# Mutating an antibody against a Dendrolimus odorant binding protein

The target, an odorant binding protein from Dendrolimus: MQIHSSVSVFVVCAILFTGQTNCARTVVKAPPELAGPILETISACSRETKNNPERITSAMKENKVFEDDAFLKFIDCTFQKSGYAKPDGTLDIEKSVKVFPKNVDMKTVFENCNKDKGSTRVETTFKIYKCYQQTSPVQLVF

The starting antibody Fv, numbered sequentially along its heavy (H:) and light (L:) chains: VH: EVQLVQSGAEVKKPGASVKVSCKASGFTSTYPLTHWVRQRPGQGLEWIGWISEDSGNTMFDPKFQGKARITVDASISTAYLELSRLRSDDTAVYYCSRVSLRYWGQGTLVTVSS VL: AVVMTQTPLSLPVTLGQPASISCKSSQSSKGKILTLLFNWFQQRPGQSPKRLIYLISYRDSGVPDRFSGSGSGTDFTLKISRVEAEDLGVYYCWQMTWDDDTFGQGTKLEIK

Co-folded model of the target and the binder:
Amino acid sequence: MQIHSSVSVFVVCAILFTGQTNCARTVVKAPPELAGPILETISACSRETKNNPERITSAMKENKVFEDDAFLKFIDCTFQKSGYAKPDGTLDIEKSVKVFPKNVDMKTVFENCNKDKGSTRVETTFKIYKCYQQTSPVQLVF
Amino acid sequence: EVQLVQSGAEVKKPGASVKVSCKASGFTSTYPLTHWVRQRPGQGLEWIGWISEDSGNTMFDPKFQGKARITVDASISTAYLELSRLRSDDTAVYYCSRVSLRYWGQGTLVTVSS
Amino acid sequence: AVVMTQTPLSLPVTLGQPASISCKSSQSSKGKILTLLFNWFQQRPGQSPKRLIYLISYRDSGVPDRFSGSGSGTDFTLKISRVEAEDLGVYYCWQMTWDDDTFGQGTKLEIK
């Protein structure tokens, strides 16, 4: 079988497992001491950017990526408040990898995604978030 | 060492205002929410509100809107709670707290009496 | 606004026996991910509150393993497997929601 280079890991996983409609990535749990503060910032940012709870739950549980301004501002807000993004909108890779188990190579994922620059901080972080959602080998849960 | 140090006790007359400070030390620049919590004599904990130190945005329990003001001076890592038009039933210990209410200040007693 | 209802409000105990404190949130299961922002606090007389349990079931550092938290949806429980004299005080539940943060009324744990 020849896999086209544009096929994501998600699509390949679904095909290889007999056509399941959803391809589950390996689930990893955020360290509890980080999860509380992260969830606190998600709650604050959802309120500040007027993103309803159902929408945020879909983004986090179903890996949905919304592309409207409110969601872009939500991503910017959460990454800035948590400190996982630098002032220019790129990820603080050293800090961000600590959310994941050491046996998962998230450093390479974040280094690659940090190359995705936009014209603004908000756009830059969103492009990086989208890249992360498309290329991460794991699903982060809380 | 992570620490929240609050300003000292205050005695005020009804109608006055008070401003309580909460200086943070040993914290990273992340997780910027500072919470304020009130405890009146013999009563339970009451959440007042929080400030996000990075944006200055605030959120309040409805009963404190217009009564409480929360501000921050990020240059000295200090958050402030200001209460206006004090009444005797505002007599309480006021706490600051950070990191999902993990770290707490020592509390500041504000006494309002005529 | 969310209401957190604790029961009982006063819990007389015999040392060495178990204790259980219930907290019920008026919040529906909407925004299910944020129901994880649920903590338990202990306050001894004259002291600041101390966080015991965060994210429903995780003990903070230095909290004895006789304390455990559980729950889901709207119903949450703090258990003490064997009450010791140092456990006496007031216990509060707390939840952060879309609308506000809310404490329960408190449960006073006292000697029978």
């Amino acid at each position: 079988m020849q896999i086209h280079s544009s096929v994501s890991v998600f699509v390949v996983c679904a095909i290889l497992f007999t056509g399941q409609t959803n391809c589950a990535r390996t689930v990893v749990k955020a360290p509890p001491e980080l999860a509380g503060p992260i969830l606190e910032t998600i709650s604050a940012c959802s309120r500040e950017t007027k993103n309803n709870p159902e929408r945020i739950t879909s983004a986090m549980k179903e890996n949905k990526v919304f592309e409207d301004d409110a969601f872009l501002k939500f991503i910017d807000c959460t990454f800035q408040k948590s400190g996982y993004a630098k002032p220019d909108g790129t990820l603080d890779i050293e800090k961000s990898v600590k959310v994941f188990p050491k046996n998962v190579d998230m450093k390479t994922v974040f280094e690659n995604c940090n190359k995705d620059k936009g014209s603004t901080r908000v756009e830059t972080t969103f492009k990086i978030y989208k890249c992360y959602q498309q290329t991460s080998p794991v699903q982060l849960v809380f | 060492e992570v620490q929240l140090v609050q300003s000292g006790a205050e005695v005020k007359k009804p109608g006055a205002s008070v401003k309580v400070s909460c200086k943070a030390s040993g914290f990273t620049s992340t997780y910027p929410l500072t919470h304020w919590v009130r405890q009146r004599p013999g009563q339970g904990l009451e959440w007042i509100g929080w400030i996000s130190e990075d944006s200055g945005n605030t959120m309040f329990d409805p009963k404190f809107q217009g009564k409480a003001r929360i501000t921050v001076d990020a240059s000295i890592s200090t958050a402030y709670l200001e209460l206006s038009r004090l009444r005797s039933d505002d007599t309480a210990v006021y706490y600051c707290s950070r990191v999902s209410l993990r770290y707490w200040g020592q509390g500041t007693l504000v006494t309002v009496s005529s | 606004a969310v209401v957190m209802t604790q029961t009982p409000l006063s819990l007389p105990v015999t040392l060495g026996q178990p204790a259980s404190i219930s907290c019920k949130s008026s919040q529906s299961s909407k925004g299910k991910i944020l129901t994880l922002l649920f903590n338990w606090f202990q306050q001894r007389p004259g002291q600041s509150p101390k966080r015991l349990i965060y994210l429903i079931s995780y003990r903070d550092s230095g909290v004895p393993d006789r304390f455990s938290g559980s729950g889901s949806g709207t119903d949450f429980t703090l258990k003490i497997s064997r009450v010791e004299a140092e456990d006496l005080g007031v216990y509060y539940c707390w939840q952060m929601t879309w609308d506000d943060d809310t404490f329960g009324q408190g449960t006073k744990l006292e000697i029978k």

All structures and binding effects here, however plausible, are computed predictions rather than measurements.

## Candidate 1

Problem: H:T30 rests against target S82 and hydrogen-bonds to K95 (target residues carry no prefix). H:Y31 touches P37, and L:L36 touches L39 and F142. Does H:T30->P/H:Y31->R/L:L36->Y strengthen the predicted hold on the target?

Solution: No, predicted binding gets weaker, so the starting design stays the baseline. Proline and arginine only graze the target, and tyrosine finds no stable contact. Losing the hydrogen bond and the nonpolar packing probably explains the decline.

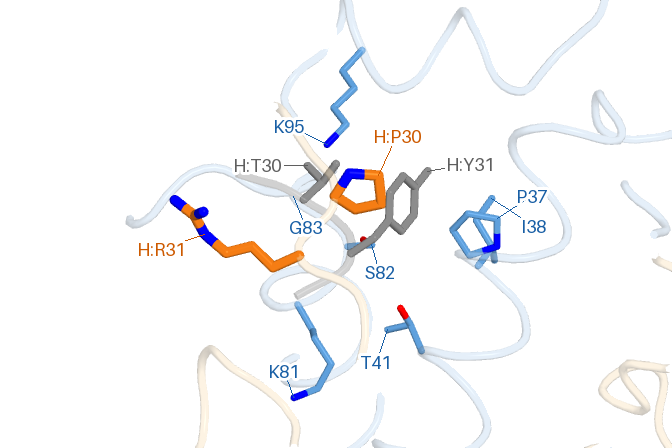
H:T30->P/H:Y31->R near P37, K81, S82 and K95, with old side chains gray, new ones orange and target residues blue. Throughout, dashed lines are the polar contacts of just the one model drawn; the text goes by what most predictions agree on, which may be fewer bonds.

## Candidate 2

Problem: H:Y31 lies against P37 and L:L37 against L39, while L:D100 brushes R47. Does H:Y31->H/L:L37->F/L:D100->N raise, lower or preserve predicted binding?

Solution: The prediction drops sharply. No reliable pose emerges, so contacts cannot explain why.

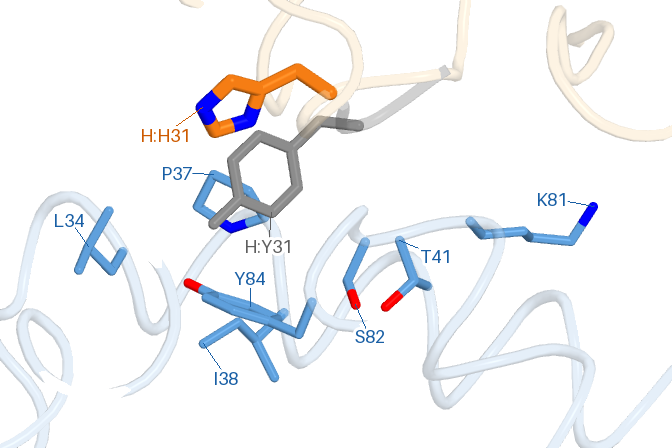
H:Y31->H, laid onto the baseline pose, near P37, T41, K81 and S82.

## Candidate 3

Problem: In CDR-L1, L:L34 touches S43, L:L36 touches L39 and F142, and L:L37 also meets L39. Is L:L34->I/L:L36->A/L:L37->M expected to compromise binding?

Solution: Yes, predicted binding is badly compromised. Methionine reaches G36 and L39, but isoleucine and alanine only skim S43 and L39, respectively. Elsewhere, H:D54 stops packing against K81 and L:W98 against I56. The loop likely no longer fills the space along the target helix.

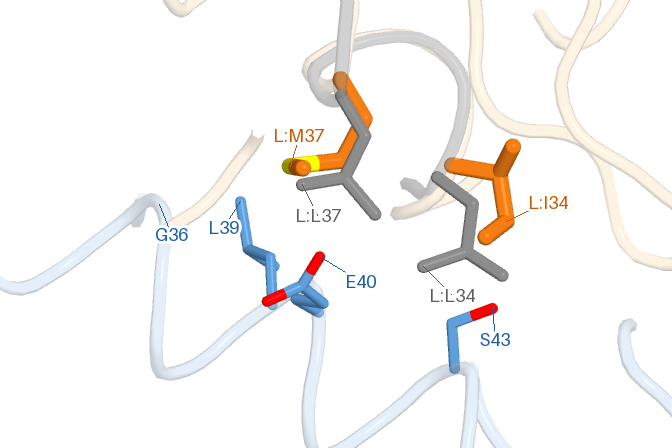
L:L37->M/L:L34->I beside G36, L39, E40 and S43.

## Candidate 4

Problem: H:L33 covers E40 and A44, L:Y58 hydrogen-bonds to K29 and leans on P32, and L:D99 grazes R47. Does H:L33->K/L:Y58->F/L:D99->L make the modelled binder less effective?

Solution: Yes, it is predicted to be far less effective. Its placement on the target is uncertain, which leaves the cause open, although phenylalanine does lack tyrosine's hydrogen-bonding hydroxyl.

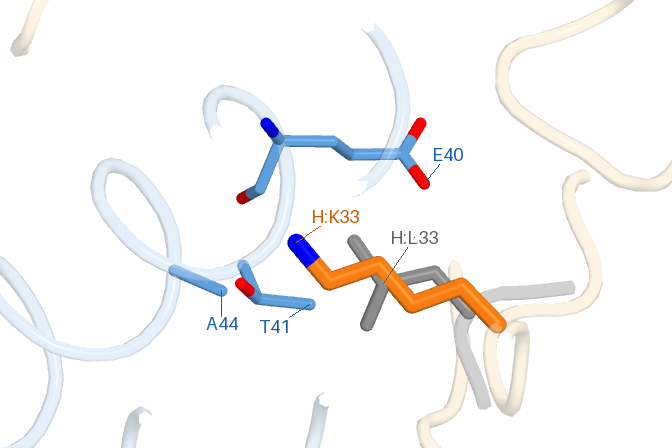
H:L33->K, laid onto the baseline pose, near E40, T41 and A44.

## Candidate 5

Problem: H:D54 forms a salt bridge with K81. L:I33 touches L39 and M60, and L:L36 touches L39 and F142. What would you anticipate from H:D54->G/L:I33->M/L:L36->N?

Solution: A decline in predicted binding. Methionine keeps isoleucine's partners and adds F142, and asparagine hydrogen-bonds to the F142 backbone, but glycine makes no lasting contact. The additions apparently cannot repay the lost salt bridge and leucine packing.

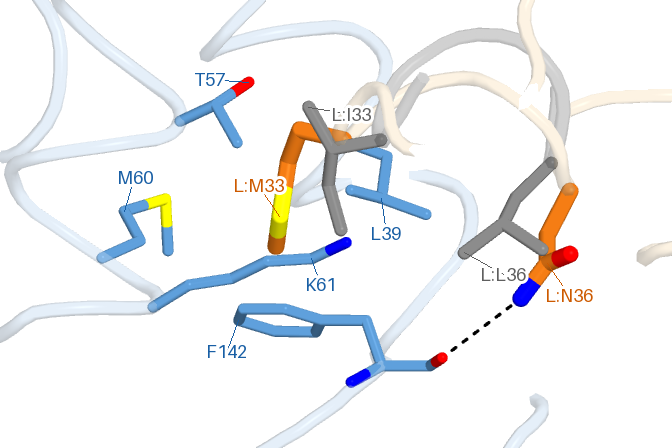
L:I33->M/L:L36->N near L39, M60 and F142.

## Candidate 6

Problem: H:N57 hydrogen-bonds to E48, H:S100 skims G36, P37 and E40, and L:L34 touches S43. Is H:N57->V/H:S100->T/L:L34->F expected to keep, gain or lose binding?

Solution: It is expected to gain binding and becomes the baseline. Valine stays against E48 without the hydrogen bond. Threonine settles against G36 and E40, making a backbone hydrogen bond to E40, and phenylalanine spans I42, S43, P53 and I56. Fuller packing plausibly helps, though no single mutation can be credited.

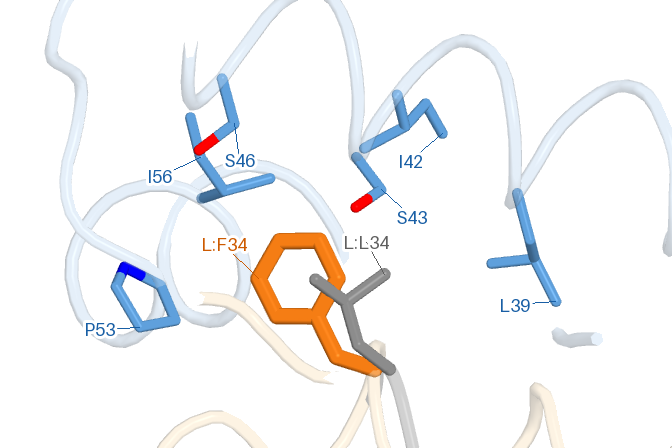
L:L34->F among I42, S43, P53 and I56.

## Candidate 7

Problem: L:L36 touches L39 and F142, and framework residue L:Y54 touches P32. L:W98 lies against P53 and R47, with a backbone hydrogen bond to R47. Does L:L36->F/L:Y54->K/L:W98->F strengthen predicted binding?

Solution: No, the prediction stays roughly where it was, and the baseline is unchanged. L:F36 contacts L39, I42, S43 and M60, L:K54 meets P32 and E33, and L:F98 meets S46, P53 and I56 but drops the R47 bond. L:I33 and L:F34 also lose some packing, so gains and losses may cancel.

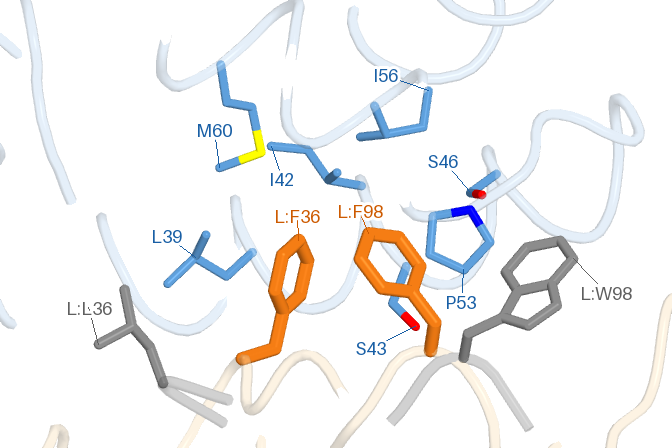
L:W98->F/L:L36->F near L39, I42, P53, I56 and M60.

## Candidate 8

Problem: L:K32 only brushes T57, while L:W98 holds its contacts with R47 and P53. Does L:K32->D/L:W98->L raise, lower or preserve predicted binding?

Solution: It raises the prediction, and both mutations join the baseline. Aspartate has no stable target contact. Leucine sits against P53 and I56, and neighbouring L:T97 gains a backbone hydrogen bond to S43. Leucine may suit this nonpolar patch, but other light-chain packing is lost, so the contacts explain the result only partly.

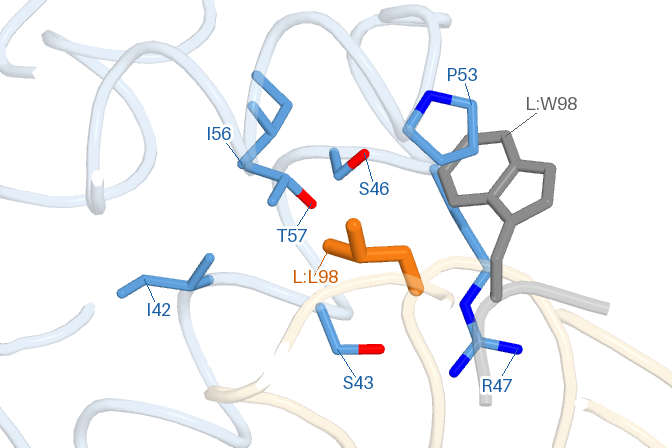
L:W98->L near S43, R47, P53 and I56.

## Candidate 9

Problem: H:L33 covers E40 and A44, L:L55 touches P32, and L:L98 touches P53 and I56. Does H:L33->R/L:L55->T/L:L98->V leave the modelled binder less effective?

Solution: Yes, far less effective by prediction. Arginine forms a salt bridge with E40, but the one between L:D101 and R47 disappears. Threonine lets go of P32, and valine loses I56 while gaining a backbone hydrogen bond to R47. The shorter side chains and lost charge pair probably outweigh the new bonds.

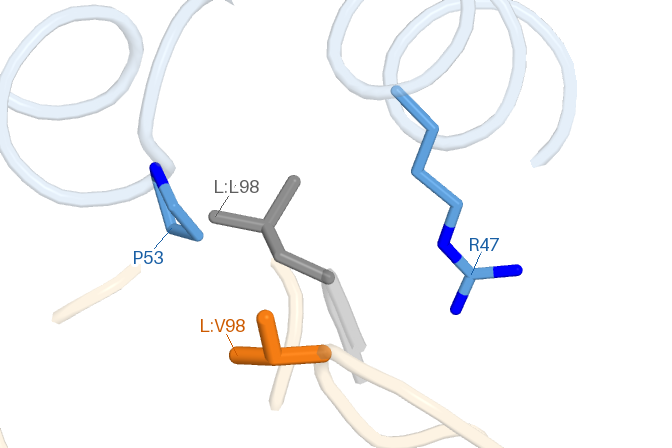
L:L98->V near R47 and P53, with the old binder laid onto the new pose.

## Candidate 10

Problem: In this baseline, H:S55 hydrogen-bonds to E48, L:I33 has no lasting target contact, and L:D99 grazes R47 and P53. What outcome would you anticipate for H:S55->T/L:I33->P/L:D99->N?

Solution: A predicted improvement, so these mutations are carried forward. Threonine keeps the E48 bond, and asparagine makes a backbone hydrogen bond to R47, which may contribute. Proline has no stable target contact, though it might stiffen its loop usefully.

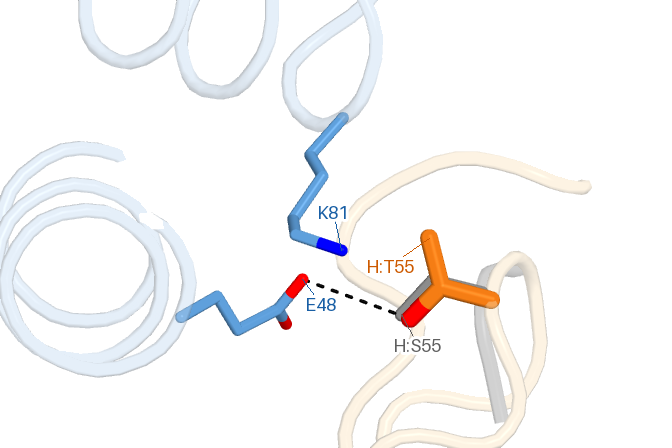
H:S55->T beside E48 and K81.

## Candidate 11

Problem: L:F34 now rests on T57 and K61, and L:L55 on P32, A35 and G36. Is L:F34->H/L:L55->W expected to keep, gain or lose binding?

Solution: It is expected to lose a great deal. Tryptophan may be too bulky here, or histidine too polar, but there is no trustworthy pose to check either idea against.

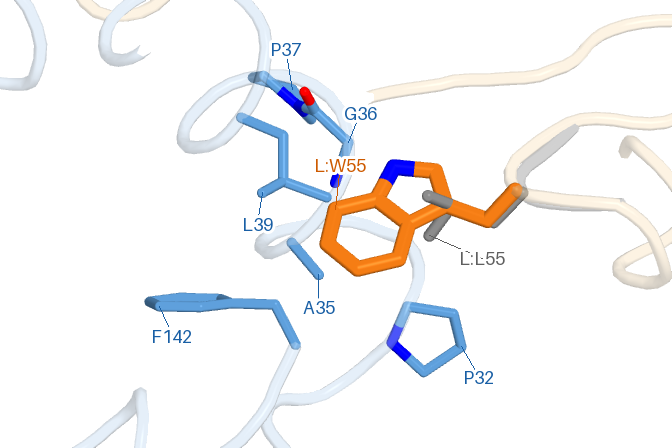
L:L55->W, laid onto the baseline pose, near P32, A35 and G36.

## Candidate 12

Problem: H:T55 hydrogen-bonds to E48. H:T100 fits against G36 and E40, with a backbone hydrogen bond to E40. Does H:T55->I/H:T100->N strengthen the predicted grip?

Solution: No, predicted binding gets much weaker. Isoleucine, lacking a hydroxyl, only skims E48 and K81. Asparagine keeps the backbone bond but loses the packing. These losses likely outweigh a new contact between H:Y31 and K81.

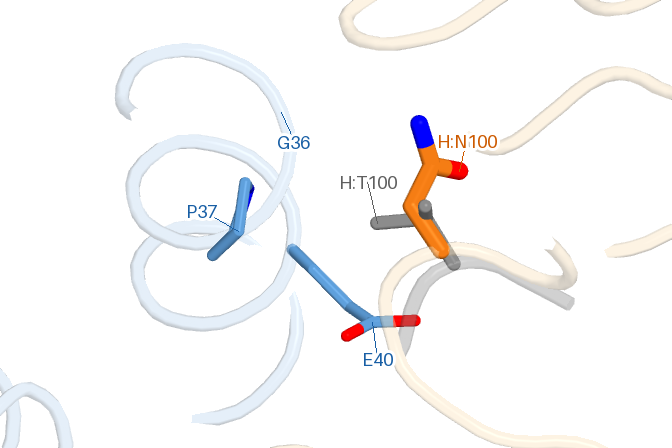
H:T100->N beside G36, P37 and E40.

## Candidate 13

Problem: H:T55 hydrogen-bonds to E48, L:Y58 hydrogen-bonds to K29 and touches P32, and L:L98 covers P53 and I56. Does H:T55->R/L:Y58->E/L:L98->F raise, lower or preserve predicted binding?

Solution: It lowers the prediction greatly. Arginine forms salt bridges with E48 and D76 but sits near the positive K81 and R121. Glutamate pairs with K29, and phenylalanine trades I56 for S46 and R47. Meanwhile L:F34 loses K61, and L:L36 loses S43 and M60. Repulsion and loosened CDR-L1 packing may cost more than the salt bridges provide.

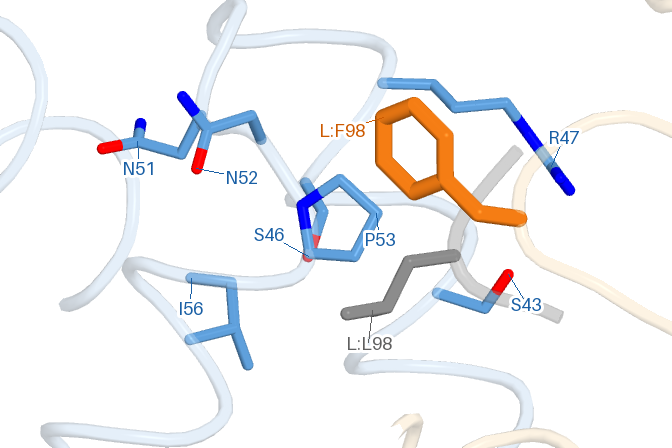
L:L98->F near S46, R47, P53 and I56.

## Candidate 14

Problem: H:D54 forms a salt bridge with K81 but lies near the similarly charged E48, which H:V57 touches. L:D101 forms a salt bridge with R47. Does H:D54->R/H:V57->K/L:D101->Y make the modelled binder less effective?

Solution: Yes, it is predicted to be much less effective. Arginine hydrogen-bonds to the Q80 backbone, lysine touches E48 without a salt bridge, and tyrosine only grazes E40 and S43. Removing the acidic partners of K81 and R47 probably hurts, and CDR-L1 loses packing too.

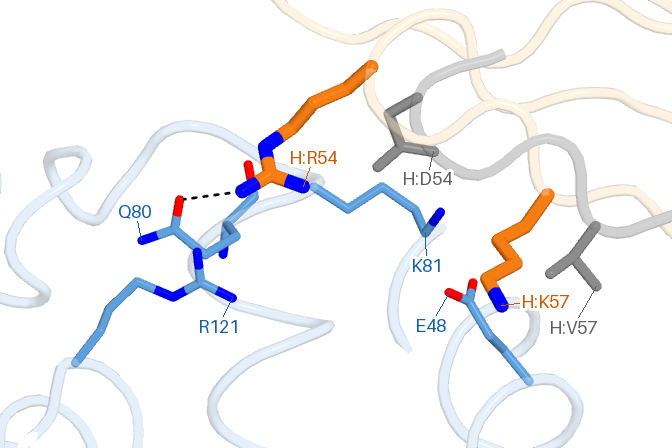
H:D54->R/H:V57->K near E48, Q80, K81 and R121.

## What the predictions favor

The best design combines candidates 6, 8 and 10 and is predicted to bind far better than the start. It carries H:S55->T/H:N57->V/H:S100->T and L:K32->D/L:I33->P/L:L34->F/L:W98->L/L:D99->N.

Its sequence: VH: EVQLVQSGAEVKKPGASVKVSCKASGFTSTYPLTHWVRQRPGQGLEWIGWISEDTGVTMFDPKFQGKARITVDASISTAYLELSRLRSDDTAVYYCSRVTLRYWGQGTLVTVSS VL: AVVMTQTPLSLPVTLGQPASISCKSSQSSKGDPFTLLFNWFQQRPGQSPKRLIYLISYRDSGVPDRFSGSGSGTDFTLKISRVEAEDLGVYYCWQMTLNDDTFGQGTKLEIK

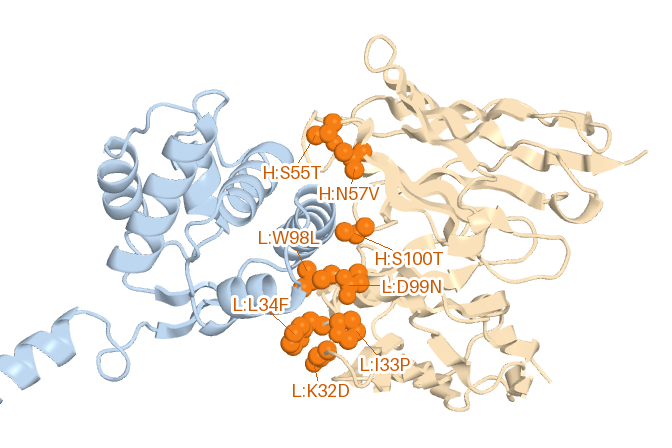
The final complex, with the target pale blue, the binder pale orange and side chains that differ from the start as orange spheres.

The predictions favor well-fitted nonpolar and aromatic side chains along the target's helices: H:Y31 on P37, H:L33 on E40 and A44, L:L36 and L:L37 on L39, L:L55 on P32, L:F34 on T57 and K61, and L:L98 on P53 and I56. Threonine fits at H:100, against G36 and E40.

They also favor acids at H:54 and L:101, facing K81 and R47, and neutral hydrogen-bonding partners for other target charges: H:H35 for E40, H:T55 for E48 and L:Y58 for K29.

They argue against removing those acids, placing positive charge at H:31, H:33 or H:55, or swapping interface leucines for smaller residues. Because the mutations come in groups, these are patterns rather than verdicts on single positions. In these models, a new salt bridge is a poor trade when existing packing is lost along with it.